The binder covers a patch of a Burkholderiales universal stress protein made of a helical stretch and a neighboring strand and loop. Hydrophobic side chains share this surface with an arginine and several glutamates.

Target sequence: MYKRILVPVDGSDISEAALREACALAGEGGGEVRLVYVIDERAIVAGSEFGDMLGVEKAQADAAREILGRLAKNCQGAQTHLIETTSVGQGIGEAIVEEAREWGADLIVSGTHGRTGLRHLLMGSVAEGIVRSSTVPVLLVKA

Starting sequence of the 64-residue helical minibinder: SEEEIDLRFEAFITIKKLVEAGKSEEEIQAAGNEFKQKFEDAGLDDQAVGFMELVQEMIELAKQ

Predicted starting complex, target first:
Amino acid sequence: MYKRILVPVDGSDISEAALREACALAGEGGGEVRLVYVIDERAIVAGSEFGDMLGVEKAQADAAREILGRLAKNCQGAQTHLIETTSVGQGIGEAIVEEAREWGADLIVSGTHGRTGLRHLLMGSVAEGIVRSSTVPVLLVKA
Amino acid sequence: SEEEIDLRFEAFITIKKLVEAGKSEEEIQAAGNEFKQKFEDAGLDDQAVGFMELVQEMIELAKQ
Repeated sequence: MYKRILVPVDGSDISEAALREACALAGEGGGEVRLVYVIDERAIVAGSEFGDMLGVEKAQADAAREILGRLAKNCQGAQTHLIETTSVGQGIGEAIVEEAREWGADLIVSGTHGRTGLRHLLMGSVAEGIVRSSTVPVLLVKA
Repeated sequence: SEEEIDLRFEAFITIKKLVEAGKSEEEIQAAGNEFKQKFEDAGLDDQAVGFMELVQEMIELAKQ
């Protein structure tokens, strides 16, 4: 049974479905669930003047904390964690896999798409990045 | 350009990490000046100015 299940979330219905699947799996084995939201710092830098960056980052962090708090109520005992992309060239999927490694996750449960994913594709770029980078099993949840 | 965005990202994240690690003002300013020079060497003088203003803002916020 999985002991530590990491669930990347973005507030979409697909990520909520992923959480429900992870929470059911954890309940069977007494495992831990950690919800993670990734702030894409490169996107902030690309879209902001330097004078605006701190304010934009704070607003995104505040919104992320609200999403994490709301979703954690749907899974008893789930932890929440806000992370950021930390290096040039690091995608969101790679940041998720690094968090999984650091926390010692033995499963990642992810939606196939996020809030902005192109739905006609088989999977979004985040899910693809997780699958490419992960050293642990990945469970993809379809909407 | 992607190179410009990458430099802006590297600069922002580097300073942010130094502030979060509790580094001294002098260390943070030294790192800031290194990136200022990189912006200037790339012909991005306006970004160098804006970046150094951000560095000072982050230093001042860390004092609170």

The binder's first helix supplies most of the starting interface, reaching target Glu41, Arg42, Val45, Glu57, Glu84 and the loop from Thr85 to Val88. Its third helix rests against target Phe50 and Leu54. All structures here are computed, so every effect on binding is a prediction rather than a measurement. Each design is built from and compared with the best so far, called the parent, which is initially the starting sequence.

Q: Consider phenylalanine 12 to asparagine with phenylalanine 51 to methionine in the binder. Does the pair raise, lower or preserve predicted binding?

A: It lowers predicted binding sharply, and the parent stays. Binder Phe12 lies against target Val45, Met53, Leu54 and Glu57, while binder Phe51 meets target Phe50. The new design cannot be placed reliably on the target, so its contacts are unknown and neither replacement can be singled out.

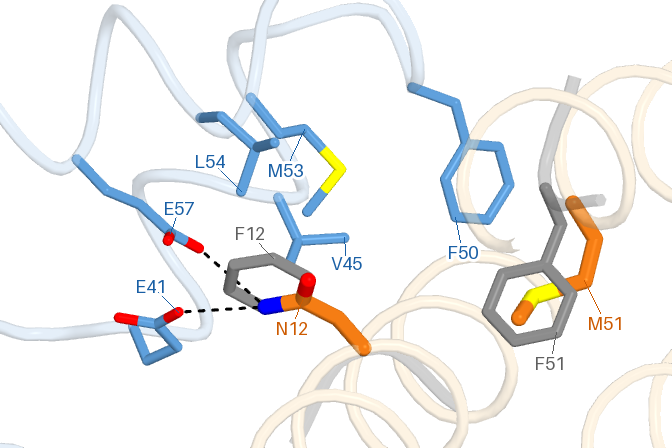
Phenylalanine 12 to asparagine and phenylalanine 51 to methionine, with old side chains gray, new ones orange, and target residues including Val45, Phe50 and Met53 blue. Dashes in these pictures mark polar contacts in a single prediction; the text follows the consensus of the predictions, so the two can differ.

Q: Does asparagine 33 to leucine enhance modeled binding?

A: No, modeled binding is essentially unaltered, and the replacement is dropped. Position 33 lies in the binder's second helix, where neither side chain keeps in touch with the target.

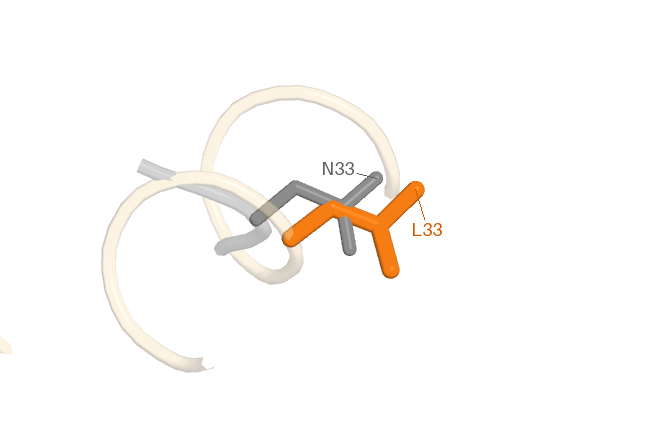
Asparagine 33 to leucine, with no target residue near enough to draw.

Q: What is the expected effect of aspartate 6 to leucine with glutamate 57 to asparagine?

A: They are expected to diminish binding and are discarded. Binder Leu6 still touches target Val88 but cannot form the aspartate's salt bridge to target Arg42. In the third helix, binder Asn57 gives up the contact with target Leu54. Binder Ile5 also leaves target Arg42, and binder Lys17 loses its hydrogen bond to the backbone of target Thr86. The missing charge pair is one plausible cause among these losses.

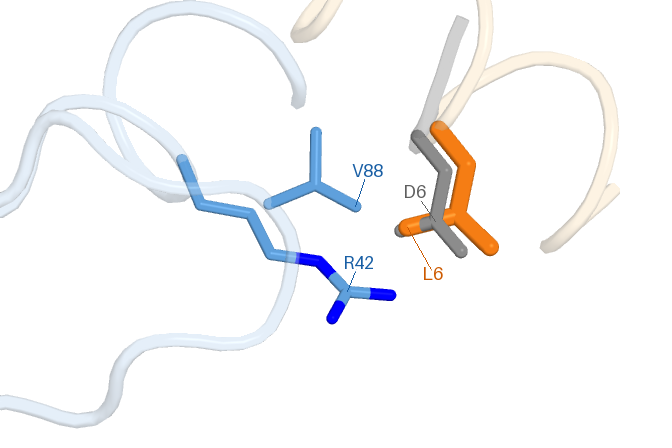
Aspartate 6 to leucine beside target Arg42 and Val88.

Q: Should aspartate 6 to glutamate with glutamine 29 to asparagine count as a predicted gain in binding?

A: No, the prediction is neutral, and the parent stands. The longer acid at binder position 6 keeps the bridge to target Arg42 but loses target Val88, while binder Lys17 gains packing against target Thr86. Binder position 29 has no lasting target contact either way. This suggests that charge matters more at position 6 than touching the valine.

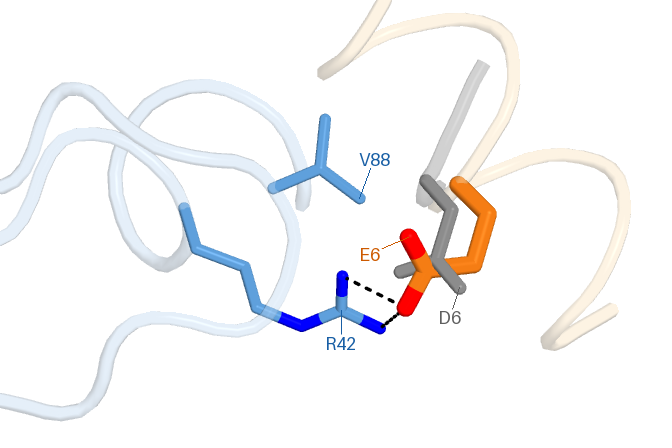
Aspartate 6 to glutamate beside target Arg42 and Val88.

Q: Consider arginine 8 to tryptophan with leucine 54 to valine. Does predicted binding rise, fall or hold?

A: Predicted binding falls steeply, so neither is kept. Binder Arg8 hydrogen-bonds to the backbone of target Val45 and Ser48 and leans on target Val45 and Phe50. Binder Leu54 meets target Phe50 and Leu54. No trustworthy bound arrangement emerges afterward. Crowding by tryptophan or a gap left by valine is conceivable, but there are no new contacts to check.

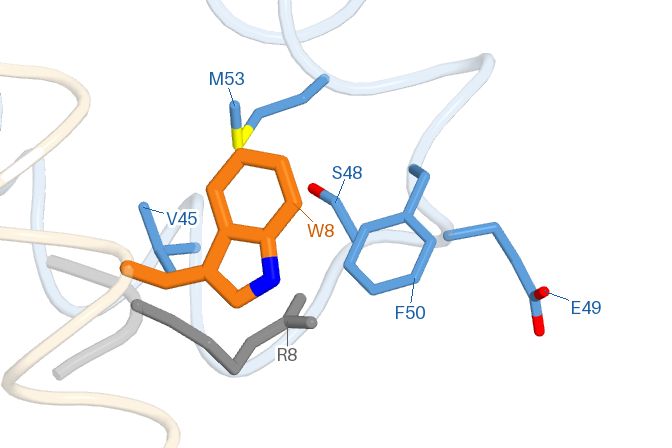
Arginine 8 to tryptophan near target Val45, Ser48 and Phe50.

Q: Does aspartate 6 to tyrosine with glutamate 57 to isoleucine enhance computed binding?

A: No, it reduces computed binding, and the parent remains. Binder Tyr6 touches target Val88 without bridging to target Arg42, and binder Ile57 only grazes target Leu54. Binder Glu2 also loses its bridge to that arginine, and binder Arg8 its packing against target Val45. Leaving the target arginine without acidic partners probably contributes.

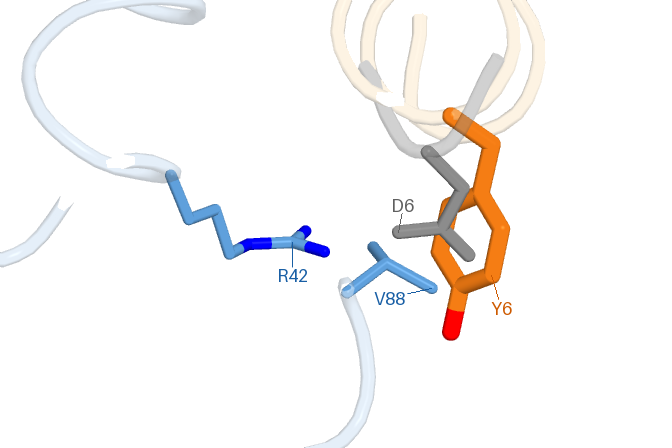
Aspartate 6 to tyrosine beside target Arg42 and Val88.

Q: In brief, what is expected from phenylalanine 12 to tyrosine with glutamine 29 to arginine?

A: No appreciable effect on binding is expected, and neither carries forward. Binder Tyr12 retains the ring's contacts with target Val45, Met53 and Leu54, and trades packing against target Glu57 for a hydrogen bond. That bond may only repay the cost of taking polar groups out of water. Binder position 29 still does not engage the target.

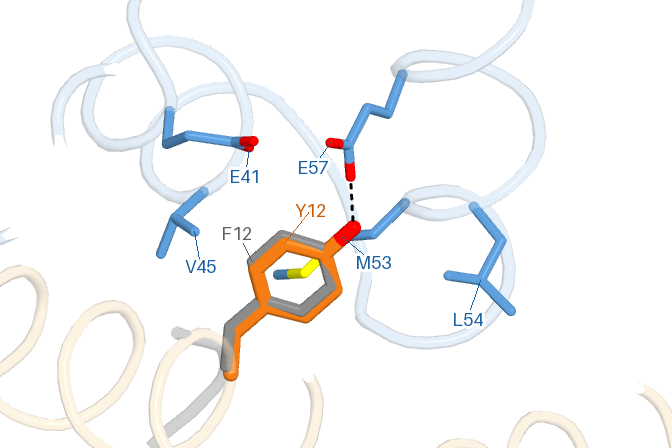
Phenylalanine 12 to tyrosine among target Val45, Met53, Leu54 and Glu57.

Q: Is phenylalanine 9 to isoleucine with isoleucine 13 to leucine a predicted gain-of-binding design?

A: No, predicted binding is about level, so the parent is retained. Binder Ile9 keeps target Arg42, Val45 and Val88 but loses the ring's reach to target Glu41 and Ser87. Binder Leu13 keeps target Glu41 and adds Thr86 and Ser87. Elsewhere, binder Gln47 meets target Phe50, while binder Glu2 and Ile5 release target Arg42. Gains and losses may cancel.

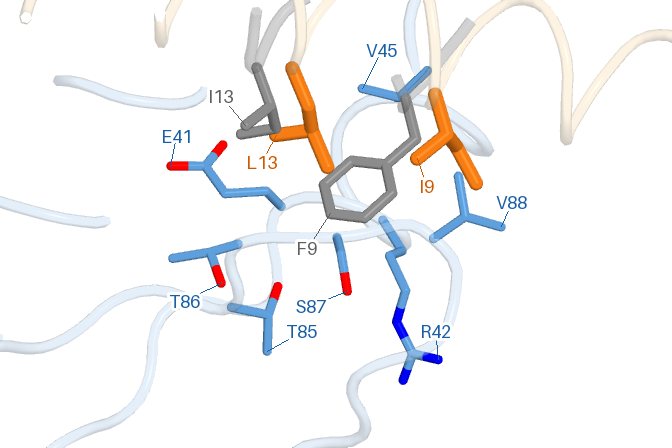
Phenylalanine 9 to isoleucine and isoleucine 13 to leucine near target Glu41, Arg42, Val45 and Thr85 through Val88.

Q: Consider arginine 8 to methionine with glutamate 10 to phenylalanine. Do they raise, lower or preserve modeled binding?

A: They lower modeled binding and are set aside. Binder Met8 stays against target Val45 and Phe50 without the arginine's hydrogen bonds. Binder Glu10 only brushes target Val88, and its successor finds no stable partner. The bond from binder Lys17 to target Thr86 also disappears. These contacts do not establish which replacement is responsible.

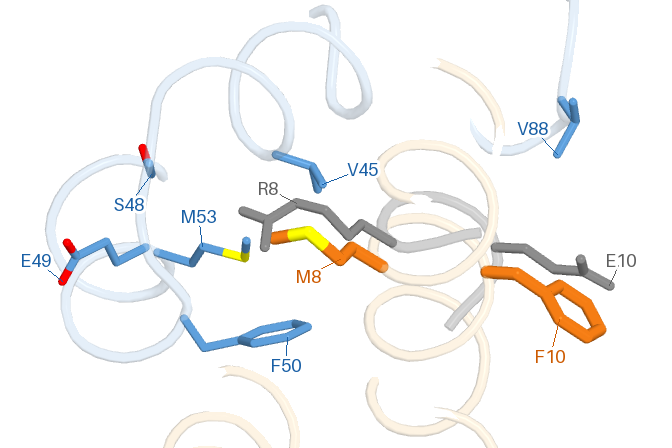
Arginine 8 to methionine and glutamate 10 to phenylalanine with target Val45, Ser48, Phe50 and Val88.

Q: Does arginine 8 to leucine with leucine 61 to isoleucine enhance predicted binding?

A: No, predicted binding declines, and the parent is unchanged. Binder Leu8 contacts target Val45 and Phe50, but its side chain cannot hydrogen-bond to their neighboring backbone. Binder position 61 skims target Leu54 before and after, and binder Ile13 shifts from target Glu41 to Ser87. Leucine may be a poorer fit at position 8, though the paired replacement leaves this uncertain.

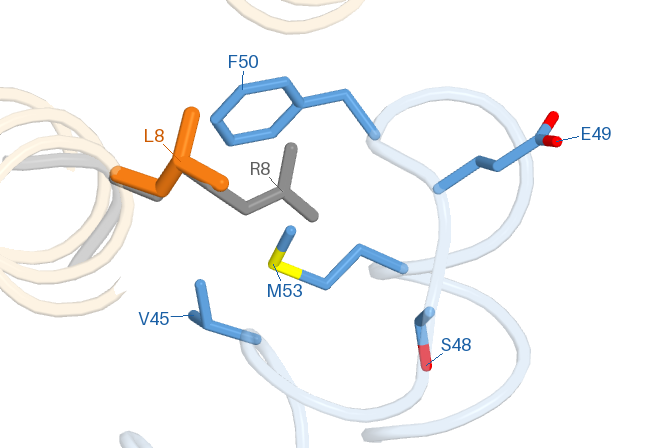
Arginine 8 to leucine near target Val45, Ser48 and Phe50.

Q: What is the expected effect of isoleucine 5 to valine?

A: It is expected to leave binding much the same and is not adopted. Both side chains sit against target Arg42 and Ala46, so isoleucine's extra carbon appears dispensable.

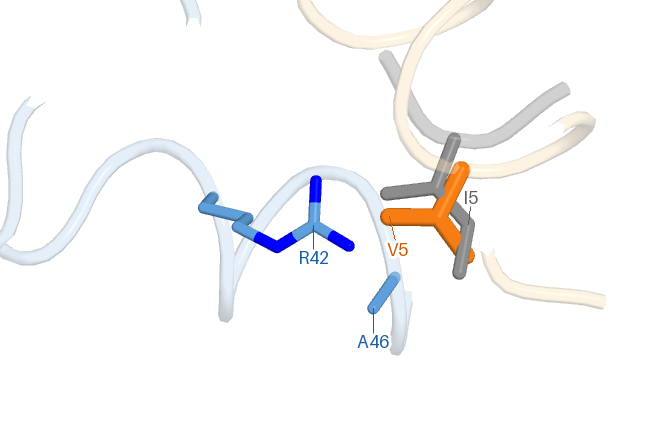
Isoleucine 5 to valine beside target Arg42 and Ala46.

Q: Should glutamate 4 to isoleucine with phenylalanine 12 to lysine count as a predicted gain in binding?

A: Yes, it gains predicted binding and becomes the parent. Binder Lys12 keeps target Met53, gives up target Val45 and Leu54, and forms salt bridges with target Glu41 and Glu57. Binder Ile13 loses its contact with target Glu41. Lysine seems to suit this spot because its hydrocarbon stem can lie along the methionine while its charged tip reaches the acids. Binder position 4 has no consistent target contact in either form, but its contribution cannot be separated out.

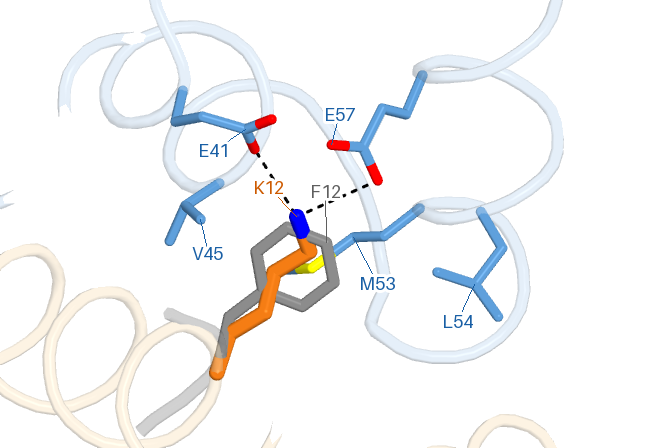
Phenylalanine 12 to lysine among target Glu41, Met53 and Glu57.

Q: Consider aspartate 6 to phenylalanine with lysine 12 to arginine. Does computed binding rise, fall or hold?

A: Computed binding falls, so the parent keeps Asp6 and Lys12. Binder Phe6 touches target Val88 but forfeits the bridge to target Arg42. Binder Arg12 lies against target Val45 and Met53 and pairs with target Glu57, but no longer with Glu41. Binder Ile13 regains target Glu41, while binder Ile5 and Arg8 lose packing against target Arg42 and Val45, respectively. Either broken salt bridge could account for the decline.

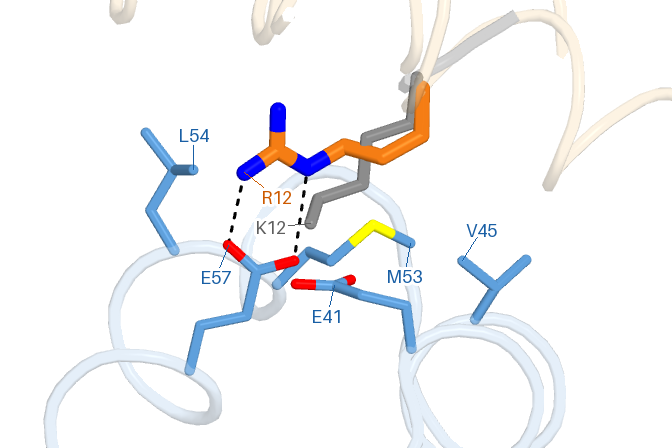
Lysine 12 to arginine among target Glu41, Val45, Met53 and Glu57.

Q: Does isoleucine 13 to methionine with glutamate 20 to arginine enhance modeled binding?

A: Yes, it enhances modeled binding, and both replacements join the parent. Where binder Ile13 touches target Thr86, the longer, flexible methionine also reaches target Glu41 and Glu84. Binder Glu20 holds a negative charge near target Glu84, and arginine turns that likely repulsion into a salt bridge. Either or both may help, even as binder Arg8 loses packing against target Val45 and binder Lys17 its bond to target Thr86.

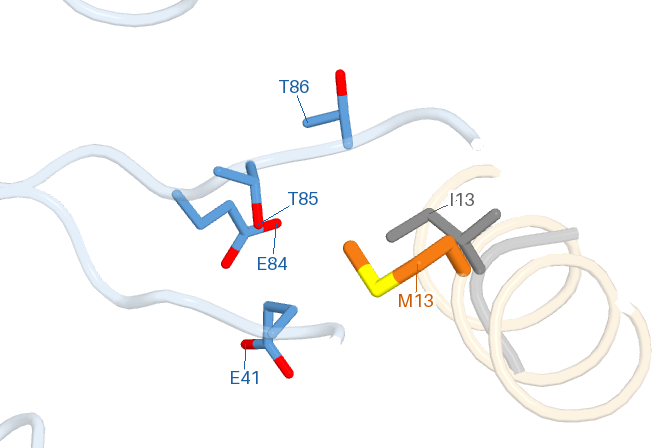
Isoleucine 13 to methionine near target Glu41, Glu84, Thr85 and Thr86.

Q: Briefly, what effect is expected from phenylalanine 51 to valine?

A: Binding is expected to stay about the same, and the parent keeps Phe51. The smaller side chain still reaches target Phe50, which binder Gln47 now touches too, and binder Lys12 adds target Val45. A ring seems unnecessary here.

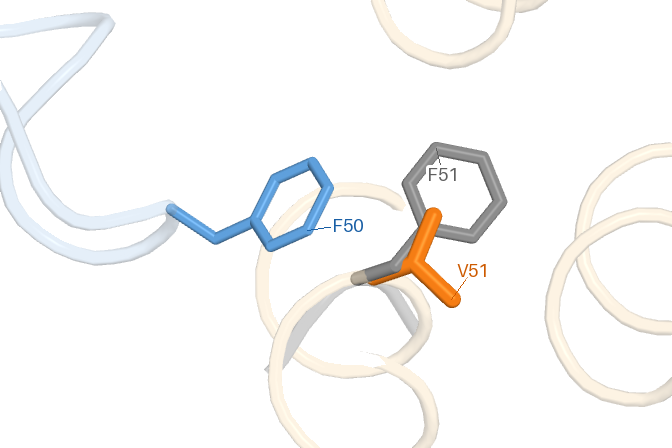
Phenylalanine 51 to valine beside target Phe50.

Q: Is arginine 8 to valine a predicted gain-of-binding replacement?

A: Yes, predicted binding improves, and this design becomes the parent. Binder Val8 surrenders the hydrogen bonds to the backbone of target Val45 and Ser48, keeps target Phe50 and restores packing against target Val45. Target Phe50 also exchanges binder Phe39 for binder Gln47. Made alone, this replacement shows that the hydrogen bonds are expendable in this parent. A compact hydrophobic group may fit better than methionine, leucine or tryptophan, although those come with other replacements and an earlier parent.

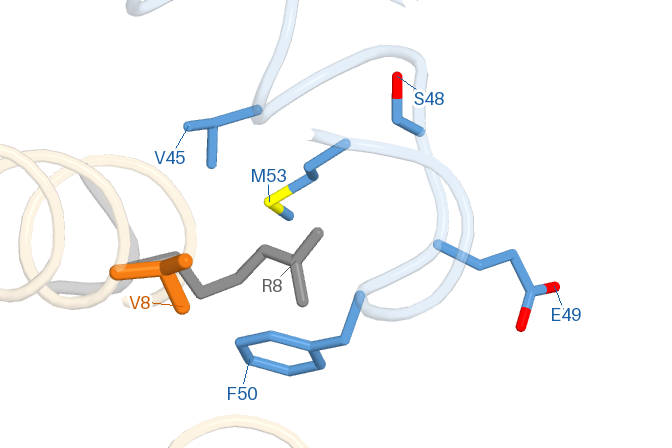
Arginine 8 to valine near target Val45, Ser48 and Phe50.

The best design combines glutamate 4 to isoleucine, arginine 8 to valine, phenylalanine 12 to lysine, isoleucine 13 to methionine and glutamate 20 to arginine. It is predicted to bind far better than the start, with a confidently modeled interface.

Final sequence: SEEIIDLVFEAKMTIKKLVRAGKSEEEIQAAGNEFKQKFEDAGLDDQAVGFMELVQEMIELAKQ

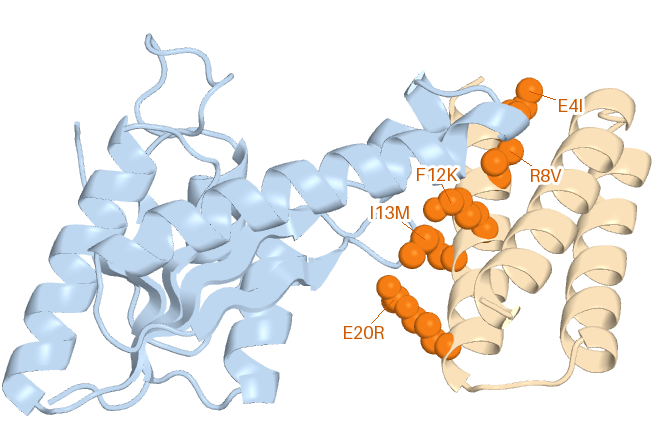
The final complex, with the target pale blue, the binder pale orange and side chains that differ from the start as orange spheres.

The predictions favor a first helix whose charges complement the target's. Acids at binder positions 2 and 6 pair with target Arg42, while binder Lys12, Lys16 and Arg20 serve the acidic cluster of target Glu41, Glu57 and Glu84.

They also favor hydrophobic packing around these charges: isoleucine or valine at binder position 5, valine at 8, and Phe9 and Met13 spanning target Glu41 and the loop. In the third helix, binder Phe51, Leu54 and Met58 together cover target Phe50 and Leu54, with valine tolerated at position 51.

The warnings are less certain because they come from paired replacements. The predictions argue against an uncharged residue at binder position 6, larger hydrophobic groups at 8, asparagine or arginine at 12, an acid at 20, and weakening the contact between binder Glu57 and target Leu54.